User: What chemical problem does this site on the DUF1971 domain-containing protein from Alphaproteobacteria pose for an antibody Fv?

Target: MLNTFPNNLVRYSETSVFNEDTVPEGLQRNHKTKPGVWAKAVVTRGSIDYILEDTPEDVLRVDAGNFALIEPEVPHHVRVTGEVTFQLEFYRAQNT

Starting Fv, numbered sequentially along each chain: VH: QVQLQESGPGLVKPSQTLSLTCSFSGFSSSNPGDEPGWIRQPSGKGLEWLAHIFSSGDADYNPSLKSRLTISKDTSKNQVSLKITSVTAADTAVYFCAREPPYISGFLDWGQGTLVTVSS VL: DIQMTQSTSSLSASVGDRVTITCRASQDVRFFLSWYQQKPGKAVKLLIYYEDTLNSGVPSRFSGSGSGTDYTLTISSLQQEDFATYFCLQDGYYSSTFGQGTKLEIK

Structure prediction before any mutation:
Amino acid sequence: MLNTFPNNLVRYSETSVFNEDTVPEGLQRNHKTKPGVWAKAVVTRGSIDYILEDTPEDVLRVDAGNFALIEPEVPHHVRVTGEVTFQLEFYRAQNT
Amino acid sequence: QVQLQESGPGLVKPSQTLSLTCSFSGFSSSNPGDEPGWIRQPSGKGLEWLAHIFSSGDADYNPSLKSRLTISKDTSKNQVSLKITSVTAADTAVYFCAREPPYISGFLDWGQGTLVTVSS
Amino acid sequence: DIQMTQSTSSLSASVGDRVTITCRASQDVRFFLSWYQQKPGKAVKLLIYYEDTLNSGVPSRFSGSGSGTDYTLTISSLQQEDFATYFCLQDGYYSSTFGQGTKLEIK
């Protein structure tokens, strides 16, 4: 686990805004970002659970106004249990 | 329902520029990680990944072809286009577009492919 | 660049056979290994992703195994519709690379 988001990253991609009916099933199953790719799951309404596959008992609840930091290659999934609005932002190093 | 359809010229003369378009529905090119990429297959040979474009307009290219490739998108039309300059007979292939969501490894949905022949 | 090698270019088998198709990476592909089925005139189908996860709608007779550099696609009881060419793919690095393919032919 990194203590800080690297300062040399740029946002190069983002998803549409998801709600509880539109969140892809693939985000709710084990997956990970590719090497060098960071993400933020940014919540603007409701909440998500961010769950690491290596420590599934340690659920991180992310409420509106906050985000989950998704580190490269870390197996995880999102769990949605109620009304929510959130979006993924993707980051990588410039000049790669 | 996700659908992808490639469109191309069929026949191109050597040294010209090959232009291809992928039209898609059931997802949006404004949804990052879901934009179609391009893959080709010469007759009787394996598949070769060519390019992918992201929502920022940033693109990744196959390093061996990078100097000849340009990928672009038109988000209002749900289209992704590929150009290959200075074509030779080695560029004769079936060209596919394929969807690569961020929550799987690889290419989930593929078009049927379009044959492009480079011949004088 | 990562090379993906399918050492067998073609296989002959009969309906009902158990078939294995192998794929070797020149280095660890770090979870990002997938398998595809290609038939003439049809869209390519994703069978297995993340090394061993079966894609939705793919029959359970298909399975993936392996880790690191050595991977196997298994068809437990071959059906008539399974005669096709099979490819592995790595996409755990900046560029994606496919294996050369293994054509599965009727015996």
């Amino acid at each position: 686990m990194l203590n800080t988001f690297p300062n040399n990253l740029v946002r190069y991609s983002e998803t549409s805004v998801f709600n509880e009916d539109t969140v892809p099933e693939g985000l709710q199953r084990n997956h990970k970002t590719k090497p060098g790719v960071w993400a933020k799951a940014v919540v603007t309404r409701g909440s998500i659970d961010y769950i690491l596959e290596d420590t599934p008992e340690d659920v991180l609840r992310v409420d509106a106004g906050n985000f989950a930091l998704i580190e490269p290659e870390v197996p995880h999934h999102v769990r949605v249990t109620g009304e929510v609005t959130f979006q993924l932002e993707f980051y990588r190093a410039q000049n790669t | 329902q996700v659908q992808l359809q490639e469109s191309g010229p069929g026949l191109v003369k050597p040294s010209q520029t090959l232009s291809l378009t992928c039209s898609f529905s059931g997802f949006s090119s404004s949804n990052p990680g879901d934009e179609p990429g391009w893959i080709r297959q010469p007759s009787g040979k394996g598949l070769e990944w060519l390019a992918h474009i992201f929502s920022s307009g940033d693109a990744d290219y196959n390093p061996s072809l990078k100097s000849r490739l340009t990928i672009s998108k038109d988000t209002s039309k749900n289209q992704v286009s590929l150009k290959i300059t200075s074509v030779t007979a080695a560029d004769t292939a079936v060209y596919f577009c394929a969807r690569e969501p961020p929550y799987i490894s690889g290419f989930l949905d593929w078009g049927q492919g379009t044959l492009v022949t480079v011949s004088s | 660049d990562i090379q993906m090698t399918q050492s067998t270019s073609s296989l002959s088998a009969s309906v009902g056979d158990r078939v294995t198709i192998t794929c070797r990476a020149s280095q660890d592909v770090r979870f990002f290994l997938s398998w595809y089925q290609q038939k003439p005139g049809k869209a390519v189908k994703l069978l297995i992703y993340y090394e061993d996860t079966l894609n939705s709608g793919v029959p359970s007779r298909f399975s993936g195994s392996g880790s690191g550099t050595d991977y196997t696609l298994t068809i437990s009881s071959l059906q008539q519709e399974d005669f096709a060419t099979y490819f592995c793919l790595q996409d755990g690095y900046y560029s994606s690379t496919f294996g050369q393919g293994t054509k599965l032919e009727i015996k």

Model: The binder must cover nonpolar groups while accommodating nearby charges. Target strands present Y12, F90 and R92, and a loop presents K32, K34 and P35. All structures and outcomes here are model predictions, untested by experiment.

User: Is complex formation favoured or disfavoured by VL R30K?

Model: Neither, by prediction, so the starting design remains the current lead. In CDR-L1, lysine keeps the salt bridge to target E73 and trades packing on P35 for a backbone hydrogen bond to K32. Either positive side chain seems adequate.

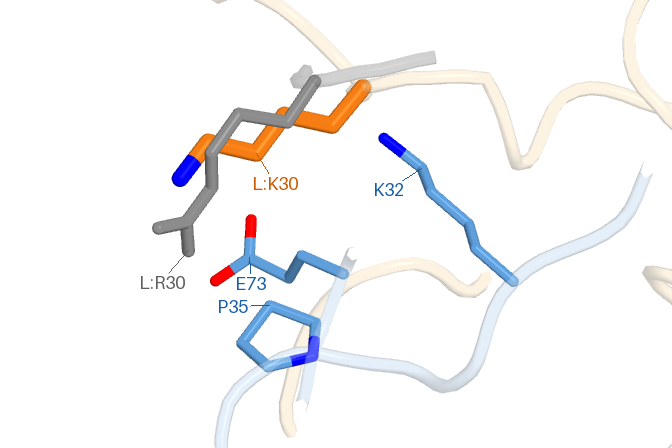
VL R30K near target K32, P35 and E73, with the old side chain gray, the new one orange and target residues blue. These views use one predicted model apiece and draw its polar contacts as dashes; the text follows the consensus of the predictions, so the two can differ.

User: Comment on whether VH D60S with VL Y94K favours binding.

Model: The pair strongly disfavours predicted binding and is dropped. D60 in CDR-H2 forms a salt bridge with target R92, while Y94 in CDR-L3 has no stable contact. Losing that acid may hurt, but the variant has no reliable pose, and the mutations cannot be separated.

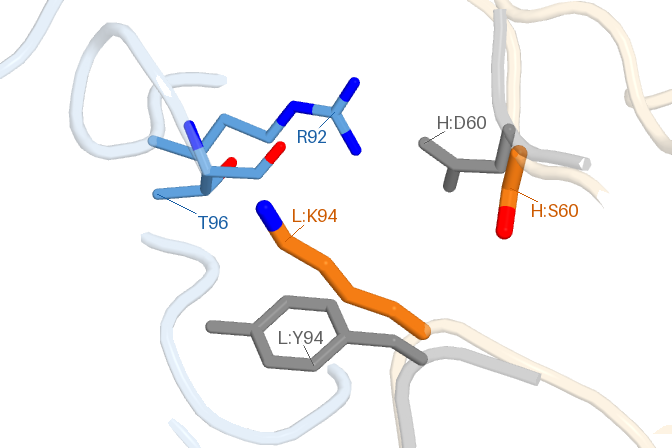
VH D60S and VL Y94K overlaid on the earlier pose, with target R92 and T96.

User: Imagine changing only VL Y50G. How does affinity compare?

Model: Predicted affinity is higher, and this becomes the current lead. The CDR-L2 tyrosine lies against target H31, whereas glycine makes no lasting contact. VH Y103 gains target T15 and F18, and VL F31 gains N30, so removing the ring may let other loops settle closer.

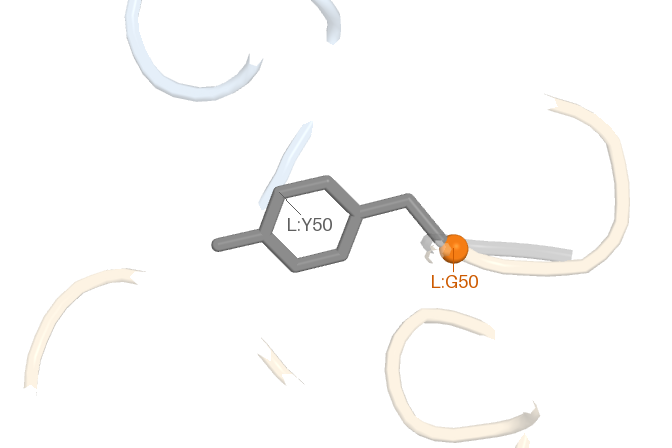
VL Y50G, with the old binder overlaid on the new pose and no target residue near enough to draw.

User: Does VH F54M push affinity up or down?

Model: Down, in the prediction, so F54 stays. Its CDR-H2 ring rests on target Y12 and S13. Methionine touches Y12 and R92 instead, and VH S56 loses a hydrogen bond to the Y12 backbone. The ring may help align this loop with the strand.

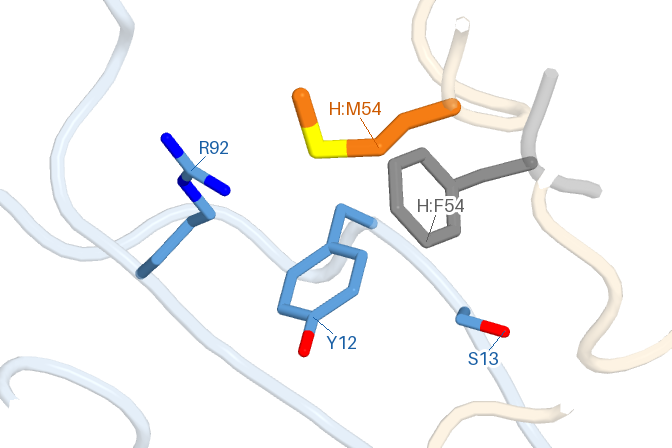
VH F54M beside target Y12, S13 and R92.

User: Rank VH F54L against the current lead.

Model: The current lead is predicted to bind far more strongly. Leucine also swaps target S13 for R92. VH S55 gains a backbone hydrogen bond with Y12, but S56 loses a bond there and VH D58 loses its salt bridge to R92. Hydrophobicity alone seems insufficient.

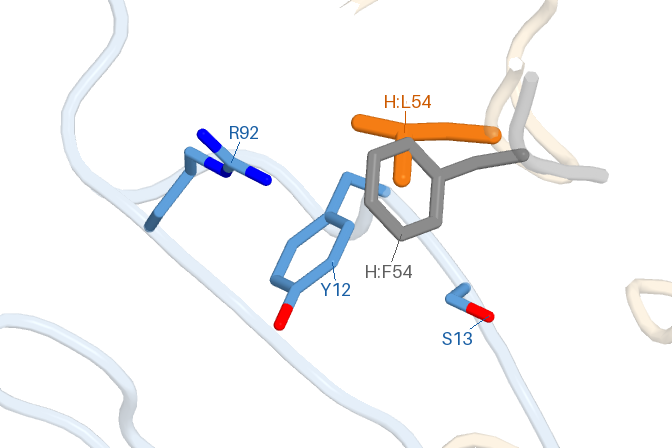
VH F54L beside target Y12, S13 and R92.

User: Is complex formation favoured by VL F31Q?

Model: It is predicted to be unaffected, and F31 stays. This CDR-L1 ring covers target N30, H31, K32 and P75, while glutamine only grazes K32. VL D91 also loses its salt bridge to K34. New polar contacts, including VL R30 with target E73, may compensate.

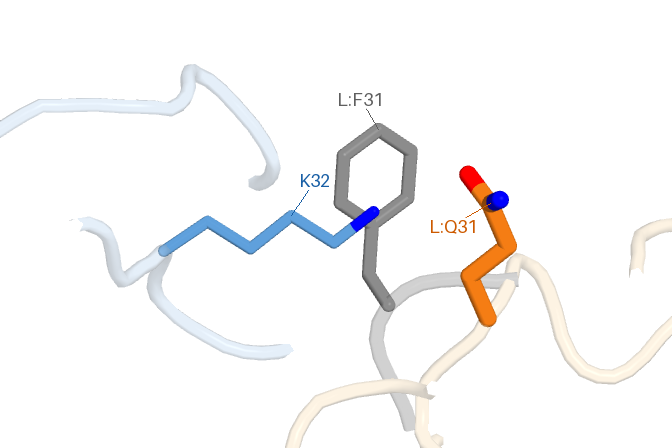
VL F31Q near target K32, with the old binder overlaid on the new pose.

User: What do VH S55R and VL R30Q together do to binding?

Model: They disfavour it in the model and are dropped. S55 in CDR-H2 skims target Y12 to E14, and arginine settles against E14. At VL 30, both residues only brush the target loop, while neighbouring F31 loses target H31. These contacts do not clearly explain the decline.

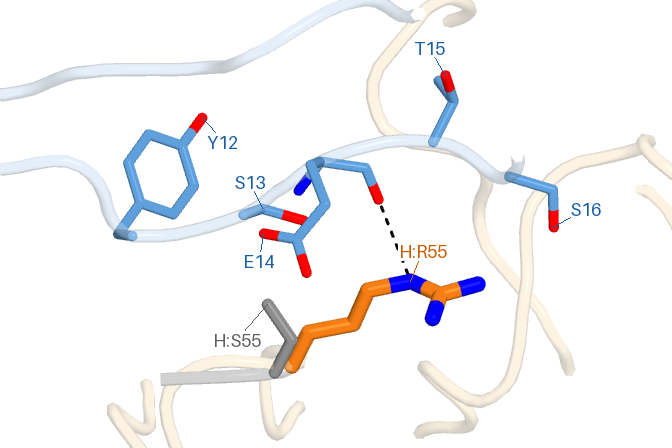
VH S55R beside target Y12, S13, E14, T15 and S16.

User: How does a version differing only by VH D60V compare?

Model: Its predicted affinity is far lower, so D60 stays. Valine gives up the salt bridge to target R92 and finds no stable replacement. This single mutation suggests that the arginine needs an acidic partner here, which also fits the D60S trial.

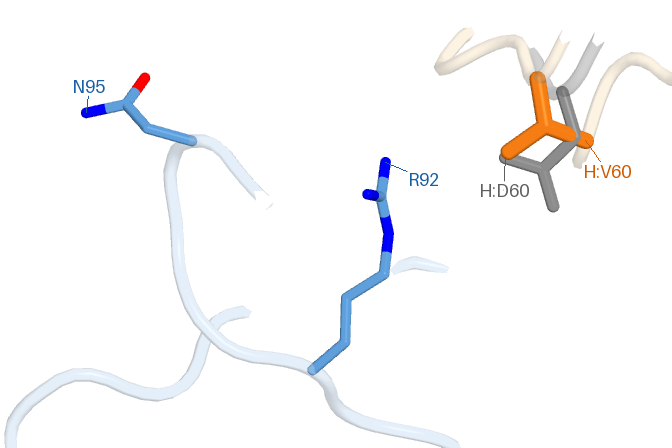
VH D60V near target R92 and N95.

User: Which way does VL D91Y move affinity?

Model: Down, as computed, so it is dropped. D91 in CDR-L3 holds target K34 through a salt bridge and a backbone hydrogen bond. Tyrosine hydrogen-bonds to K34 and lies against it, and nearby residues gain packing, but that apparently cannot replace charge pairing.

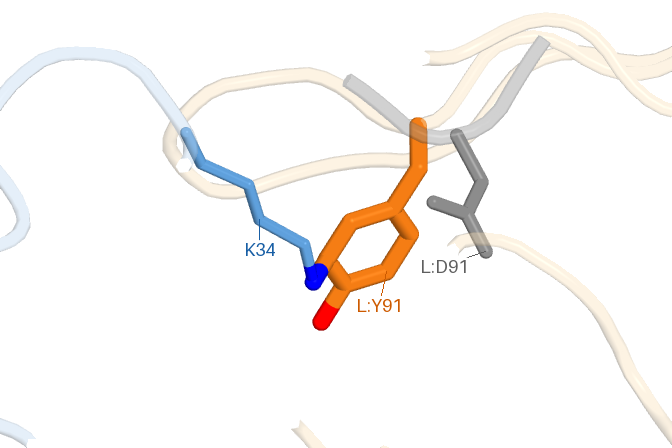
VL D91Y beside target K34.

User: Which binds more strongly, VL Y93R or the current lead?

Model: They look equivalent in the prediction, and Y93 stays. The CDR-L3 tyrosine leans on target P35, while arginine has no persistent contact. That packing seems dispensable.

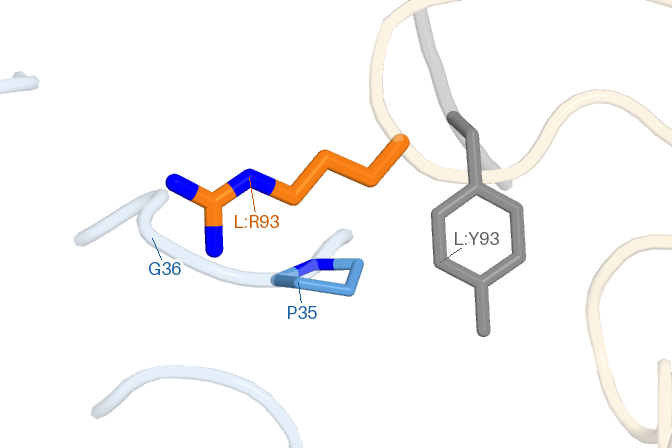
VL Y93R near target P35 and G36.

User: Is complex formation favoured or disfavoured by VL F32P?

Model: Disfavoured, the model says, so F32 stays. Its CDR-L1 ring spans target K32, T33 and K34, but proline reaches only K34. VL F31 also slips from N30 and H31 toward P35. A broad ring probably suits the lysines' hydrocarbon stems better.

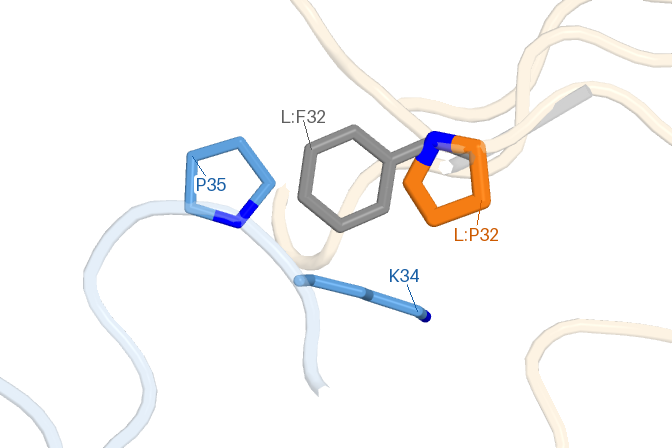
VL F32P near target K34 and P35, with the old binder overlaid on the new pose.

User: Comment on VH G33S combined with VL F32L.

Model: The pair disfavours predicted binding and is dropped. G33 in CDR-H1 forms a backbone hydrogen bond with target E14, whereas serine merely brushes S16. Leucine covers target K34 and P35 but gives up K32 and T33. Either loss could be responsible.

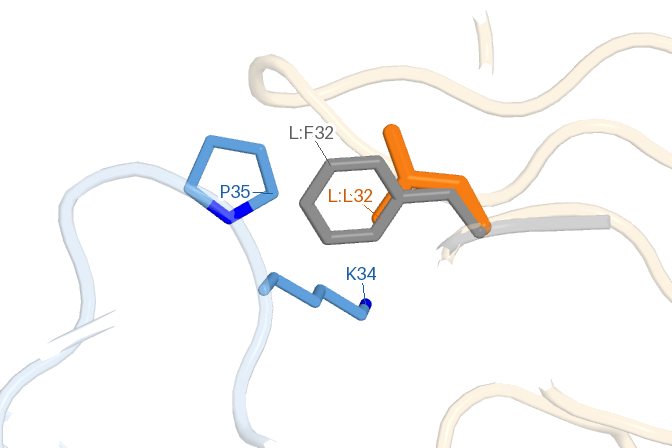
VL F32L near target K34 and P35, with the old binder overlaid on the new pose.

User: Imagine VL T53V alone. How does affinity compare?

Model: Predicted affinity is comparable, and T53 stays. In CDR-L2, similarly shaped valine keeps the packing against target R29 but loses threonine's hydrogen bond, which therefore seems to add little.

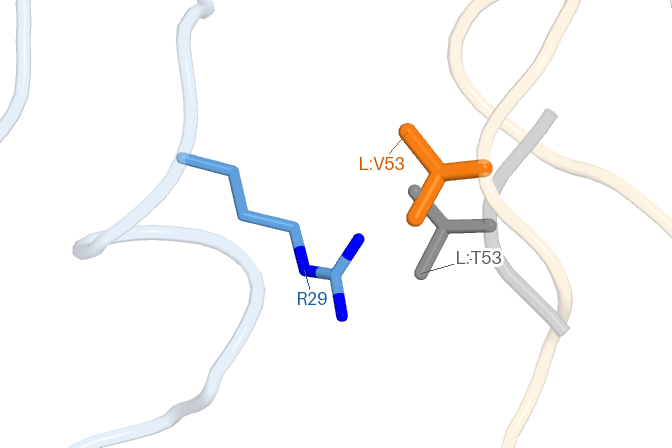
VL T53V beside target R29.

User: Do VH P102V and VL G92V together push affinity up or down?

Model: Up, by prediction, making this the current lead. In CDR-H3, valine retains proline's contact with target F90 and adds Y12 and S13. In CDR-L3, glycine hardly reaches K34 and P35, while valine sits against P35. Both plausibly bury more nonpolar surface, though neither can be credited alone.

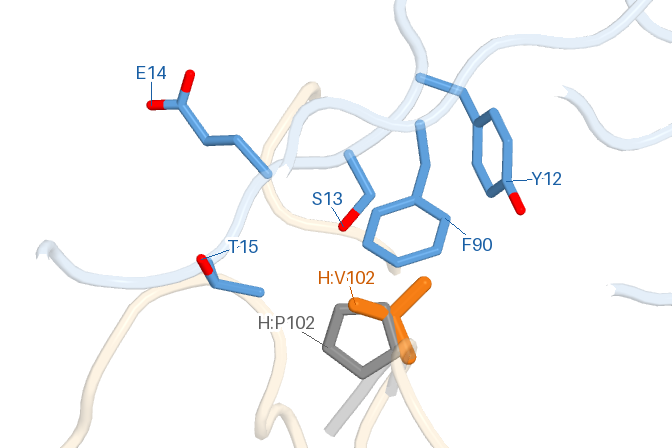
VH P102V among target Y12, S13, E14, T15 and F90.

User: Rank VL S56G with VL Y94V against the current lead.

Model: Their predicted binding is equivalent, so the pair is not kept. Serine and glycine in CDR-L2 both just skim target E25. Y94 now rests on target R92, and valine loses that contact, suggesting the tyrosine contributes little.

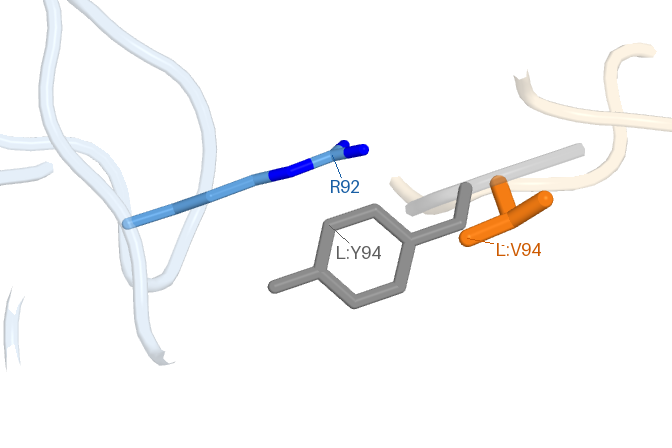
VL Y94V near target R92.

User: Is complex formation favoured or disfavoured by VL Y94F?

Model: Favoured, as modelled, and this becomes the current lead. Phenylalanine keeps target R92 and adds Y12, K34 and V37, although VH V102 loses S13. Without the hydroxyl, the ring may nestle into a nonpolar patch that valine is too short to reach.

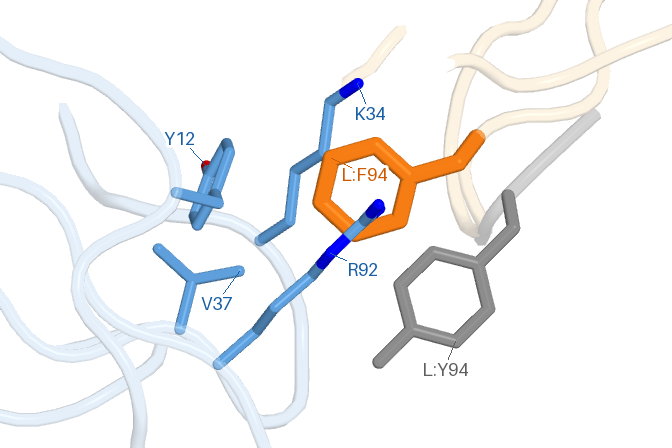
VL Y94F among target Y12, K34, V37 and R92.

User: Does VH F54Y favour or disfavour binding?

Model: It is predicted to do neither, and F54 stays. Tyrosine preserves the packing on target Y12 and S13, so the hydroxyl seems tolerated despite some packing lost elsewhere.

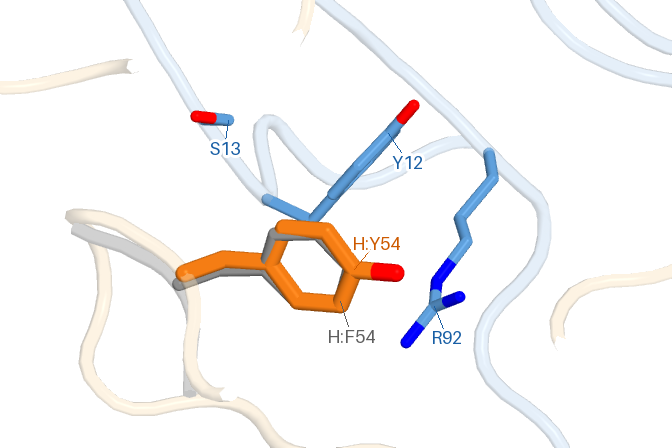
VH F54Y beside target Y12, S13 and R92.

User: How does a version with VH F54Q and VH S56F compare?

Model: Predicted affinity is roughly unchanged, so the current lead stands. Glutamine keeps target Y12 but loses S13. At VH 56, also in CDR-H2, phenylalanine replaces serine's hydrogen bonds to Y12 with packing along R11 to E14. The new ring may compensate for the old one, though neither mutation is isolated.

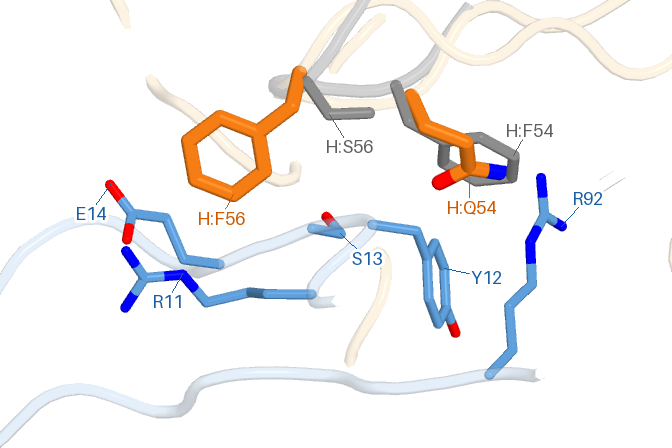
VH F54Q and S56F beside target R11, Y12, S13, E14 and R92.

User: Which design is best overall, and what does this target want?

Model: The best carries VH P102V with VL Y50G, G92V and Y94F. It is predicted to bind far better than the start, with a confidently modelled interface.

Final Fv: VH: QVQLQESGPGLVKPSQTLSLTCSFSGFSSSNPGDEPGWIRQPSGKGLEWLAHIFSSGDADYNPSLKSRLTISKDTSKNQVSLKITSVTAADTAVYFCAREPVYISGFLDWGQGTLVTVSS VL: DIQMTQSTSSLSASVGDRVTITCRASQDVRFFLSWYQQKPGKAVKLLIYGEDTLNSGVPSRFSGSGSGTDYTLTISSLQQEDFATYFCLQDVYFSSTFGQGTKLEIK

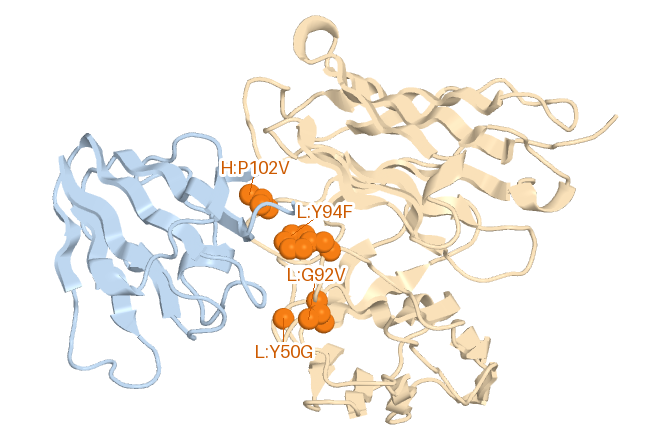
The whole final complex, with the target pale blue, the binder pale orange and side chains differing from the start as orange spheres.

The predictions favour acids at VH 60 and VL 91, facing target R92 and K34. They favour an aromatic ring at VH 54 against target Y12 and S13, and phenylalanines at VL 32 along K32 to K34 and at VL 94 near Y12 and V37. Glycine is preferred to tyrosine at VL 50, and valines at VH 102 and VL 92, tried only together, suit target F90 and P35. VL 31, 53 and 93 appear more tolerant.

The predictions argue against removing either acid, putting proline at VL 32, or replacing the VH 54 ring with methionine or leucine.